# Mutating a helical minibinder against a Bacteroidota thioredoxin domain

The binder covers a patch of a thioredoxin domain-containing protein from Bacteroidota where aromatic rings lie among charged and polar side chains, on helices and neighboring loops. All structures and binding outcomes here are computed, and none comes from an experiment.

Target sequence: MKKIFSLIAIVFLVSCSSTKKIPAVKNTKGDLVGHVTKESFKVEPYGSDWFNDFYEYYETDKEVINKLKPLLKDVKIKGFMGTWCGDSKREIPNFYKLLDEAGFNSKNIELIAVNRSKKAKDLEEGLNIIRVPTFIFYKDGKEIGRFVEHAVDGSTIEKDFLKIVSGQDYKHPYQK

Starting binder, 75 residues: NEALEEVVRFAKVKAAYLDEDTRSRAQRILDAVFDGMPVEEIMGKIDEALAVVEKASPETAEEIRARYEEALARL

A model of the two together, with the target as the first chain:
């Protein structure tokens, strides 16, 4: 009986250390690698170089955001981006703007900056990150869909997000 | 000039939704604009970028041109 209690305690300790945050730092090429937040991009050089203008000038589809808002309950998002990537510089501000307008809790966003090989010290491990940006949507710890690099032809990021979280048939541009 | 520099920033954002070749060319032209550049040179860069964008998306070029004309009216 005493040995069984010791095994349970060890399992709980391992579970408590399963999530590791690796604050982003610049690599030798000047690219951020590790965990980032919206605030990481509001400081220089990212704020004035790309983040602020893309965020300001993106015109969100308010009707789509109103439909999206109730469906984001219990959703968690894990994202991957490159500070070197033009598509990330476009879509990351759009991602934050539409979710800000939807009232999405930023505590449910885990965003990771990757190097040019799309690596960030195993934070990408097992997630099949083929392009950036990638936004992976989870409910109850299970992936329900992902947005990859850009919206499908004739759509927008918020329309694609709506399809993902509503359970509609959705294929990102590279799923063919 | 602050008004024209806003047009440059707006144009960079709008070009980012175009095909890779067009956006790369337009952004290279617009990235040449620097703080303190003479007004006539900024206008030349905007005109050059508009020519590139027009070939790919007349609609996008119209959006940029509208902002540009508003800025020019304030000079």
């Amino acid at each position: 009986m005493k040995k069984i209690f010791s095994l349970i305690a060890i399992v709980f300790l391992v579970s408590c250390s399963s999530t590791k945050k690796i604050p982003a730092v610049k690599n030798t090429k000047g690219d951020l690698v590790g965990h980032v937040t919206k605030e990481s991009f509001k400081v220089e050089p990212y704020g004035s170089d790309w983040f602020n203008d893309f965020y300001e000038y993106y015109e969100t589809d308010k009707e789509v955001i109103n439909k999206l808002k109730p469906l984001l309950k219990d959703v968690k998002i894990k994202g991957f981006m490159g500070t070197w990537c033009g598509d990330s510089k476009r879509e990351i501000p759009n991602f934050y703007k539409l979710l800000d307008e939807a009232g999405f809790n930023s505590k449910n966003i885990e965003l990771i900056a990757v190097n040019r090989s799309k690596k960030a010290k195993d934070l990408e491990e097992g997630l099949n990150i083929i392009r950036v940006p990638t936004f992976i949507f989870y409910k109850d710890g299970k992936e329900i869909g992902r947005f990859v690099e850009h919206a499908v032809d004739g759509s927008t990021i918020e329309k694609d997000f709506l399809k993902i979280v509503s359970g509609q048939d959705y294929k990102h541009p590279y799923q063919k | 000039n602050e008004a024209l520099e806003e047009v440059v920033r707006f144009a960079k954002v709008k070009a980012a939704y175009l095909d890779e070749d067009t956006r790369s060319r337009a952004q290279r032209i617009l990235d040449a604009v620097f703080d303190g550049m003479p007004v006539e040179e900024i206008m030349g860069k905007i005109d050059e970028a508009l020519a590139v964008v027009e070939k790919a998306s007349p609609e996008t070029a119209e959006e940029i041109r509208a902002r540009y004309e508003e800025a020019l009216a304030r000079l």

At the outset, the binder's first helix lies across target D53, F54 and Y57 and reaches target R90 and N94. Each mutant is built from and compared with the incumbent, the best design so far. Mutations always refer to the binder.

## 1. Y17Q

Y17Q is predicted to diminish binding. In helix 1, the tyrosine rests against target R90 and hydrogen-bonds to target N94. The glutamine mutant has no reliable placement, so whether those contacts survive is unclear.

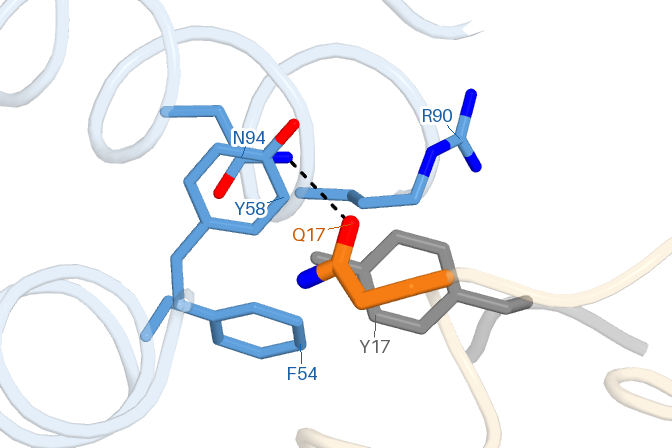
Y17Q beside target F54, Y58, R90 and N94, with the old side chain gray, the new one orange and target residues blue. Each close-up shows one of several predicted models, with close polar atoms joined by dashes; only those that persist from model to model count as bonds in the text.

## 2. F10W, K12F, R67I

Together, F10W, K12F and R67I sharply diminish predicted binding. Binder F10 lies against target Y57, which R67 grazes from helix 4, while K12 has no lasting partner. Tryptophan may be too bulky here, but the mutant's pose is uncertain and no mutation is isolated.

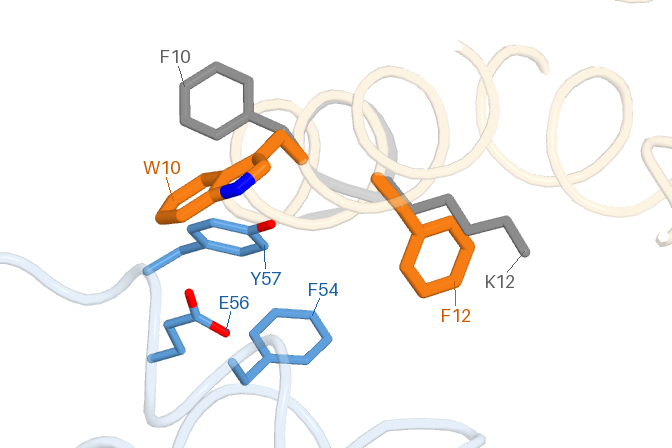
F10W and K12F, overlaid on the earlier pose, with target F54, E56 and Y57.

## 3. R9L

With R9L, predicted binding falls steeply. The helix 1 arginine leans on target D53 and forms a salt bridge with it. Leucine cannot pair with a carboxylate, which probably explains the loss, though no dependable pose emerges.

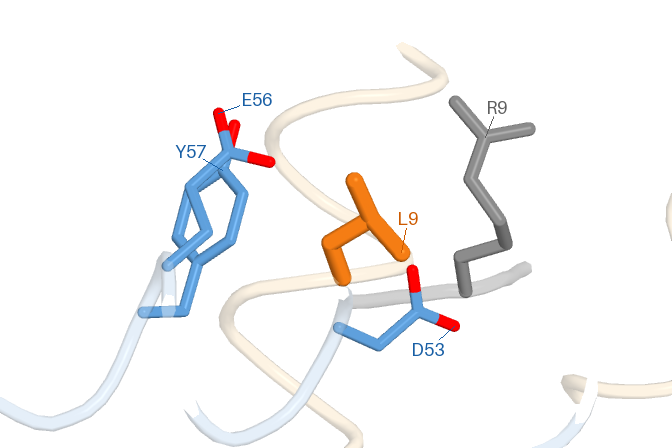
R9L with target D53, E56 and Y57.

## 4. E6Q, R9K, V13L

Combining E6Q, R9K and V13L is predicted to diminish binding greatly. Binder E6 skims target Y57, R9 pairs with target D53, and V13 nestles against target D53, F54 and Y57. Lysine keeps the charge but shortens the reach, and leucine adds bulk. Either could matter, but the binding geometry is unresolved.

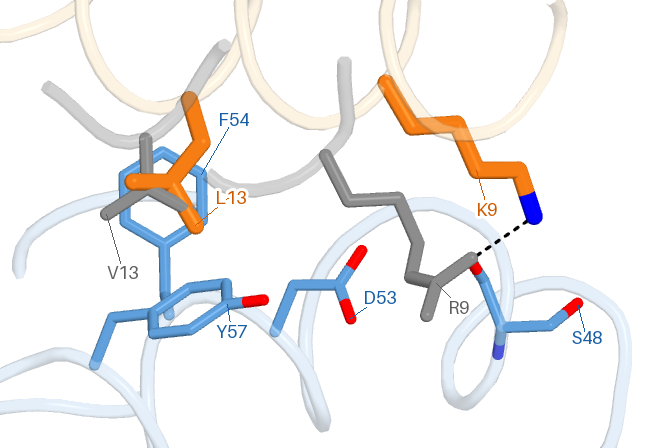
V13L and R9K with target S48, D53, F54 and Y57.

## 5. E63K

E63K is predicted to boost binding, and the mutant becomes the incumbent. The helix 4 glutamate has no stable contact, whereas lysine forms a salt bridge with target loop residue E59, plausibly turning repulsion into attraction. Binder K14 also gains a hydrogen bond to the backbone of target Y57.

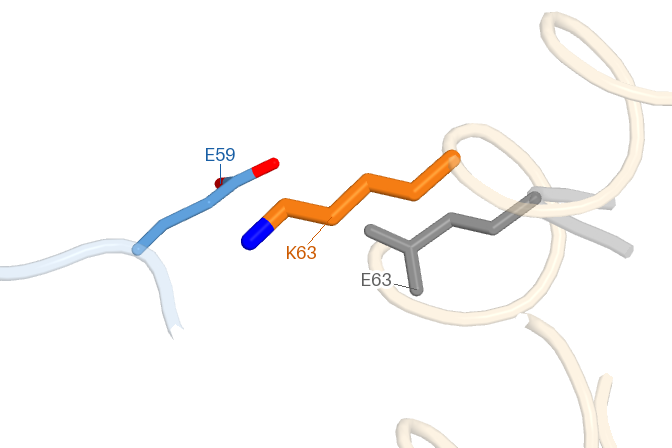
E63K with target E59.

## 6. E20R

E20R boosts predicted binding and is carried forward. Neither side chain at this helix 2 position holds a steady contact, but nearby binder R23 gains a salt bridge with target D87. The benefit may be indirect, perhaps because removing E20 frees R23 or the added positive charge suits an acidic surface.

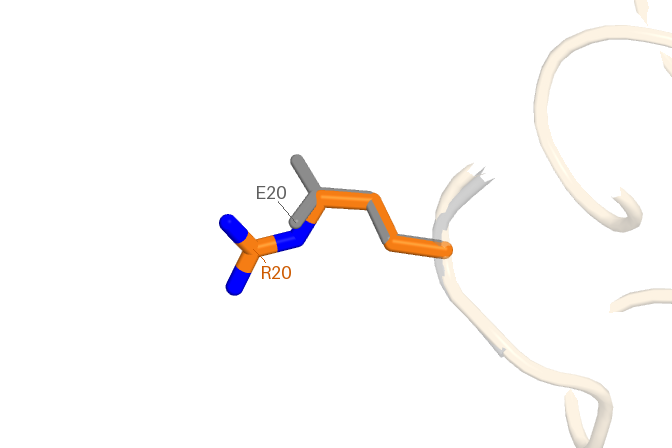
E20R, with no target residue near enough to draw.

## 7. Y17Q, V53I, A56K

The mutant carrying Y17Q, V53I and A56K is predicted to diminish binding. Like the tyrosine, Q17 sits against target Y58 and R90 and hydrogen-bonds to target N94. Binder positions 53 and 56, in helix 3, stay off the interface, and binder K14 gains a salt bridge with target E59. These contacts do not explain the decline.

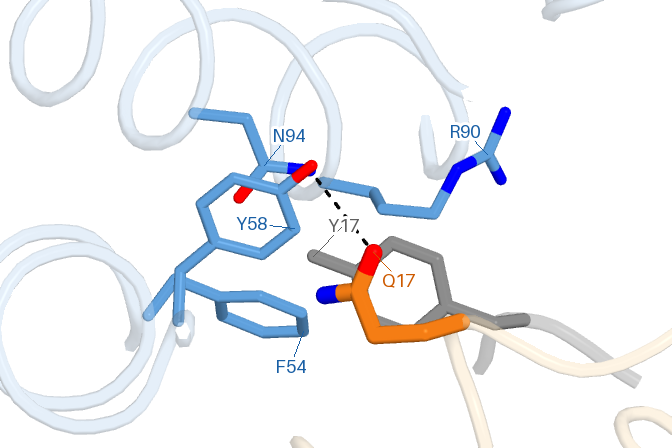
Y17Q with target F54, Y58, R90 and N94.

## 8. F10Y, K14L, Y17Q

F10Y, K14L and Y17Q jointly boost predicted binding, and all three enter the incumbent. Y10 keeps a ring against target Y57, and Q17 preserves the contacts with target Y58, R90 and N94. L14 only brushes target Y57, giving up lysine's backbone hydrogen bond, while binder K63 now also lies against target E59.

No mutation can be credited individually. Y17Q appears in two mutants with weaker predicted binding, so its value may depend on its neighbors, or they may offset its cost.

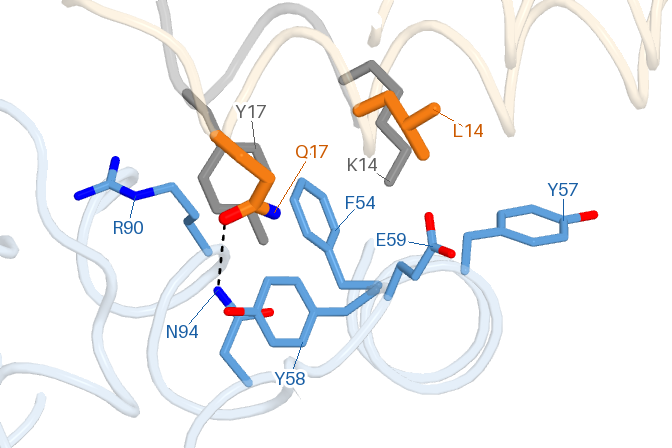
Y17Q and K14L with target F54, Y57, Y58, E59, R90 and N94.

## 9. E6D, E62A, E70A

E6D, E62A and E70A leave predicted binding about level, so the incumbent stays. Where glutamate merely grazes target Y57, D6 rests on it and forms a hydrogen bond. The two helix 4 positions remain without partners. Binder R9 and R67 settle against target Y57 and Y10 hydrogen-bonds to target E59, but A16 loses touch with target R90. Gains and losses may cancel.

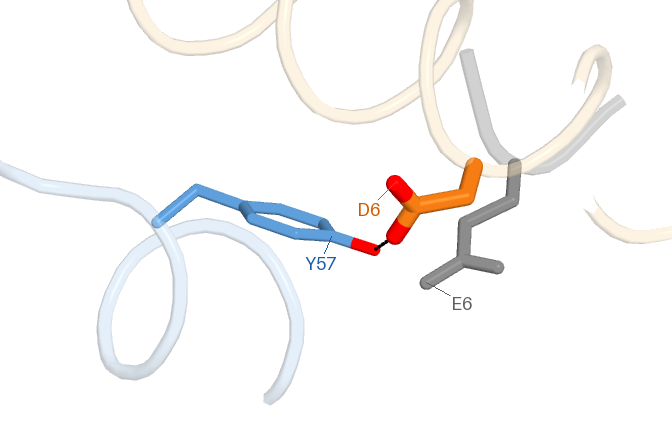
E6D with target Y57.

## 10. Y10F, V13F, K63E

Y10F, V13F and K63E are predicted to diminish binding severely. F10 still meets target Y57, but F13 trades valine's contact with target D53 for target Y58, and binder Q17 loses target Y58 and N94. E63 forfeits the salt bridge with target E59, although binder R20 gains one with target D87. Crowding at position 13 and the reversal of the earlier E63K gain are both plausible causes.

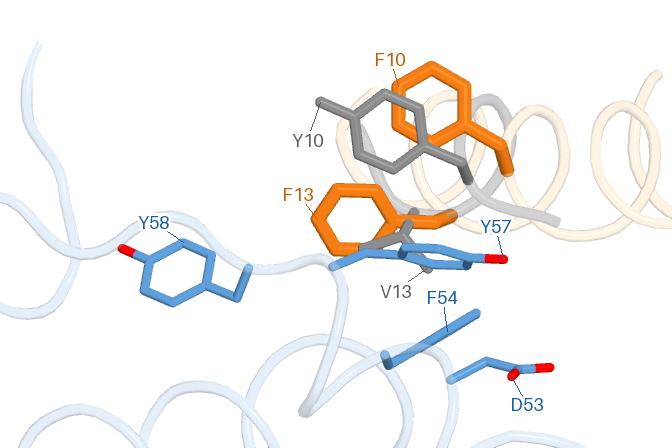
V13F and Y10F with target D53, F54, Y57 and Y58.

## 11. E6D

Alone, E6D makes no appreciable difference to predicted binding and is not kept. The shorter acid again hydrogen-bonds to target Y57, and binder Y10 to target E59. Such bonds may do little more than replace bonds to water.

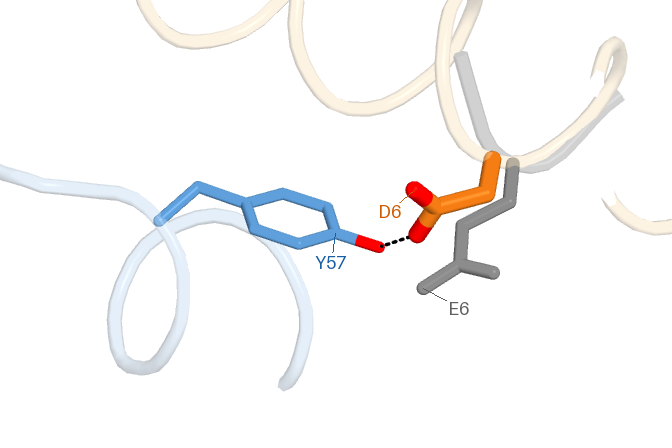
E6D with target Y57.

## 12. E59K

Predicted binding holds steady with E59K, a change to the binder's own E59 in helix 4. Neither side chain engages the target, though binder Y10 gains a hydrogen bond to target E59. Added positive charge seems to help only in certain places, and the incumbent stands.

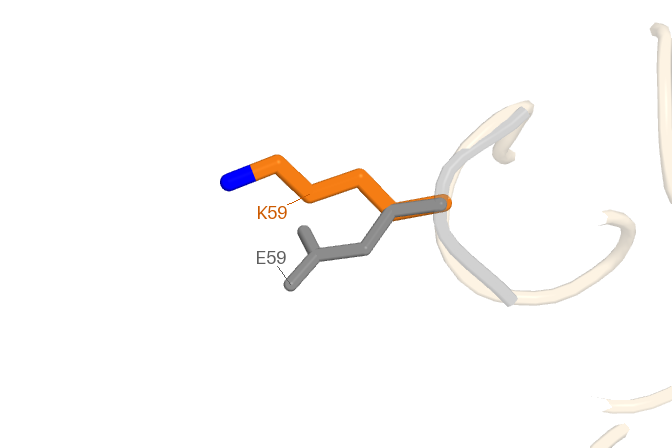
Binder mutation E59K, with no target residue in drawing range.

## 13. Y10M, Q17M, R20M

Y10M, Q17M and R20M bring a large drop in predicted binding. The methionines replace the ring against target Y57, the amide bonded to target N94, and an arginine that brushes target E149. Flexible, nonpolar chains probably substitute poorly, but without a trustworthy pose their effects cannot be traced.

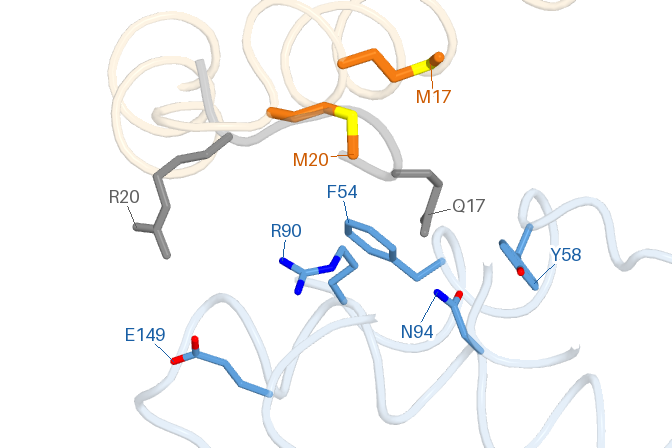
Q17M and R20M, overlaid on the earlier pose, with target F54, Y58, R90, N94 and E149.

## 14. E62A

E62A leaves predicted binding essentially unchanged and is not adopted. Although next to binder K63, this position has no persistent target contact as glutamate or alanine.

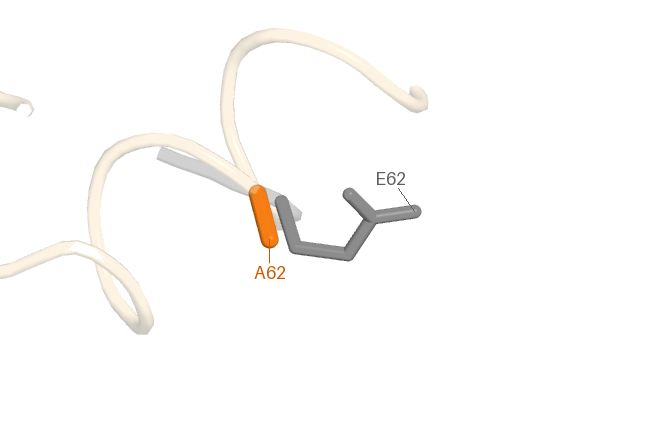
E62A, with no target residue close enough to show.

## 15. R9E, A16L, R67E

R9E, A16L and R67E together are predicted to diminish binding heavily. The first puts an acid where arginine pairs with target D53, the second enlarges an alanine tucked against target F54 and R90, and the third reverses a charge near target Y57. The pose is uncertain. Losing R9 fits the R9L result, though the other mutations may contribute.

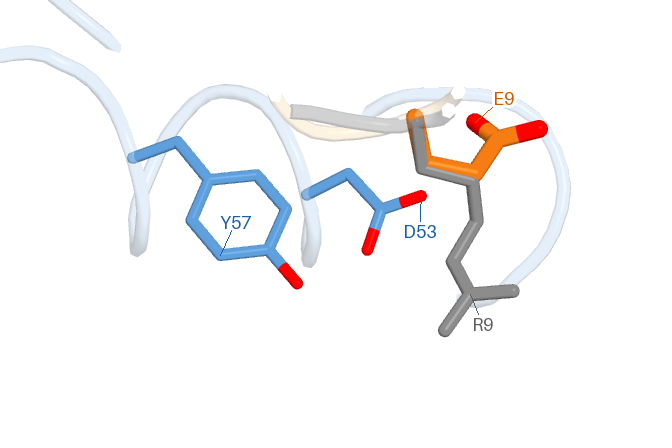
R9E, overlaid on the earlier pose, with target D53 and Y57.

## 16. V39A

V39A has little effect on predicted binding, and the incumbent remains. This helix 3 position makes no sustained target contact before or after the side chain is trimmed.

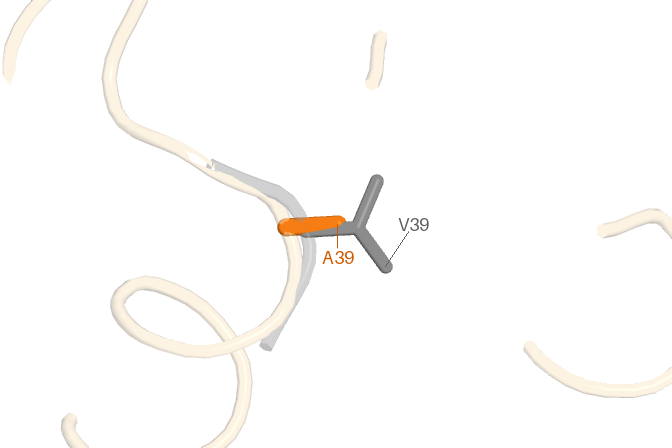
V39A, with no target residue near enough to appear.

## 17. E6R, V13A, L14F

With E6R, V13A and L14F, predicted binding is greatly diminished. Binder E6 and L14 touch target Y57 only lightly, while V13 fills the space by target D53, F54 and Y57. Alanine may leave a gap, or the larger residues may intrude. The mutant cannot be placed well enough to tell.

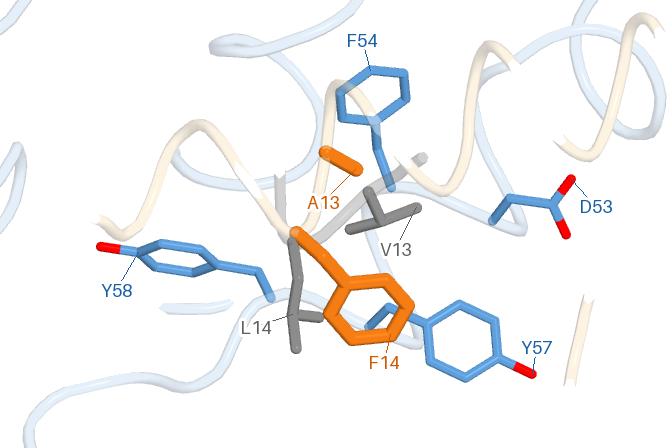
V13A and L14F with target D53, F54, Y57 and Y58.

## 18. A3P

A3P is about neutral for predicted binding and is not retained. Neither residue makes a regular target contact, and proline is often tolerated in a helix's first turn.

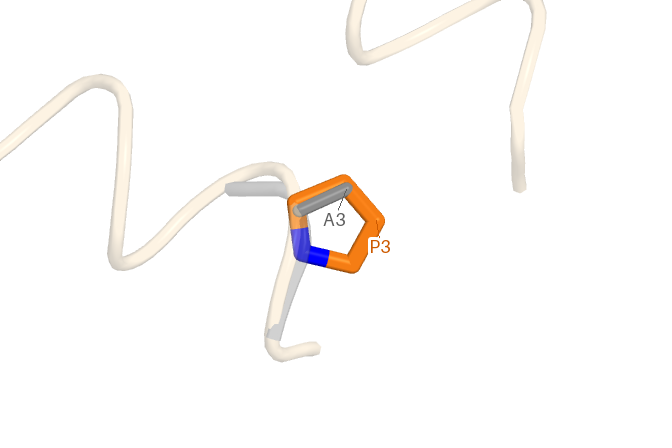
A3P, with no target residue close enough to draw.

## The best design and what the target wants

Mutant 8 is the best overall, carrying F10Y, K14L, Y17Q, E20R and E63K. It is predicted to bind far better than the start, with a confidently modelled interface.

Final binder: NEALEEVVRYAKVLAAQLDRDTRSRAQRILDAVFDGMPVEEIMGKIDEALAVVEKASPETAEKIRARYEEALARL

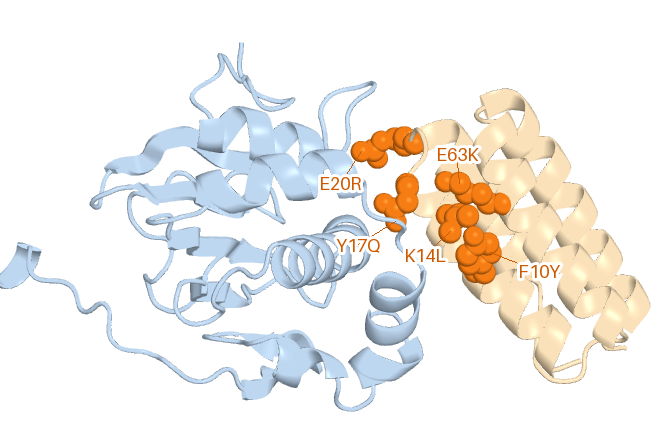
The final complex, with the target pale blue, the binder pale orange and side chains that differ from the start as orange spheres.

The predictions favor an interface carried by helix 1: arginine at binder position 9 for target D53, an aromatic ring at 10 against target Y57, valine at 13 among target D53, F54 and Y57, and alanine at 16 against target F54 and R90. Position 17 suits a side chain that reaches target Y58 and R90 and hydrogen-bonds to target N94. Tyrosine and glutamine both can, but glutamine is favored only alongside Y10 and L14.

Beyond that helix, the predictions favor lysine at binder position 63, opposite target E59, and arginine over glutamate at 20. Binder R23 ends up near the like charge of target R90, an untested feature.

They argue against removing R9 or returning an acid to position 63. Resizing V13 or enlarging A16 also looks risky, although those changes appear only in combinations. The extra hydrogen bond at position 6 and the mutations tried at 3, 39, 59, 62 and 70 offer no predicted gain.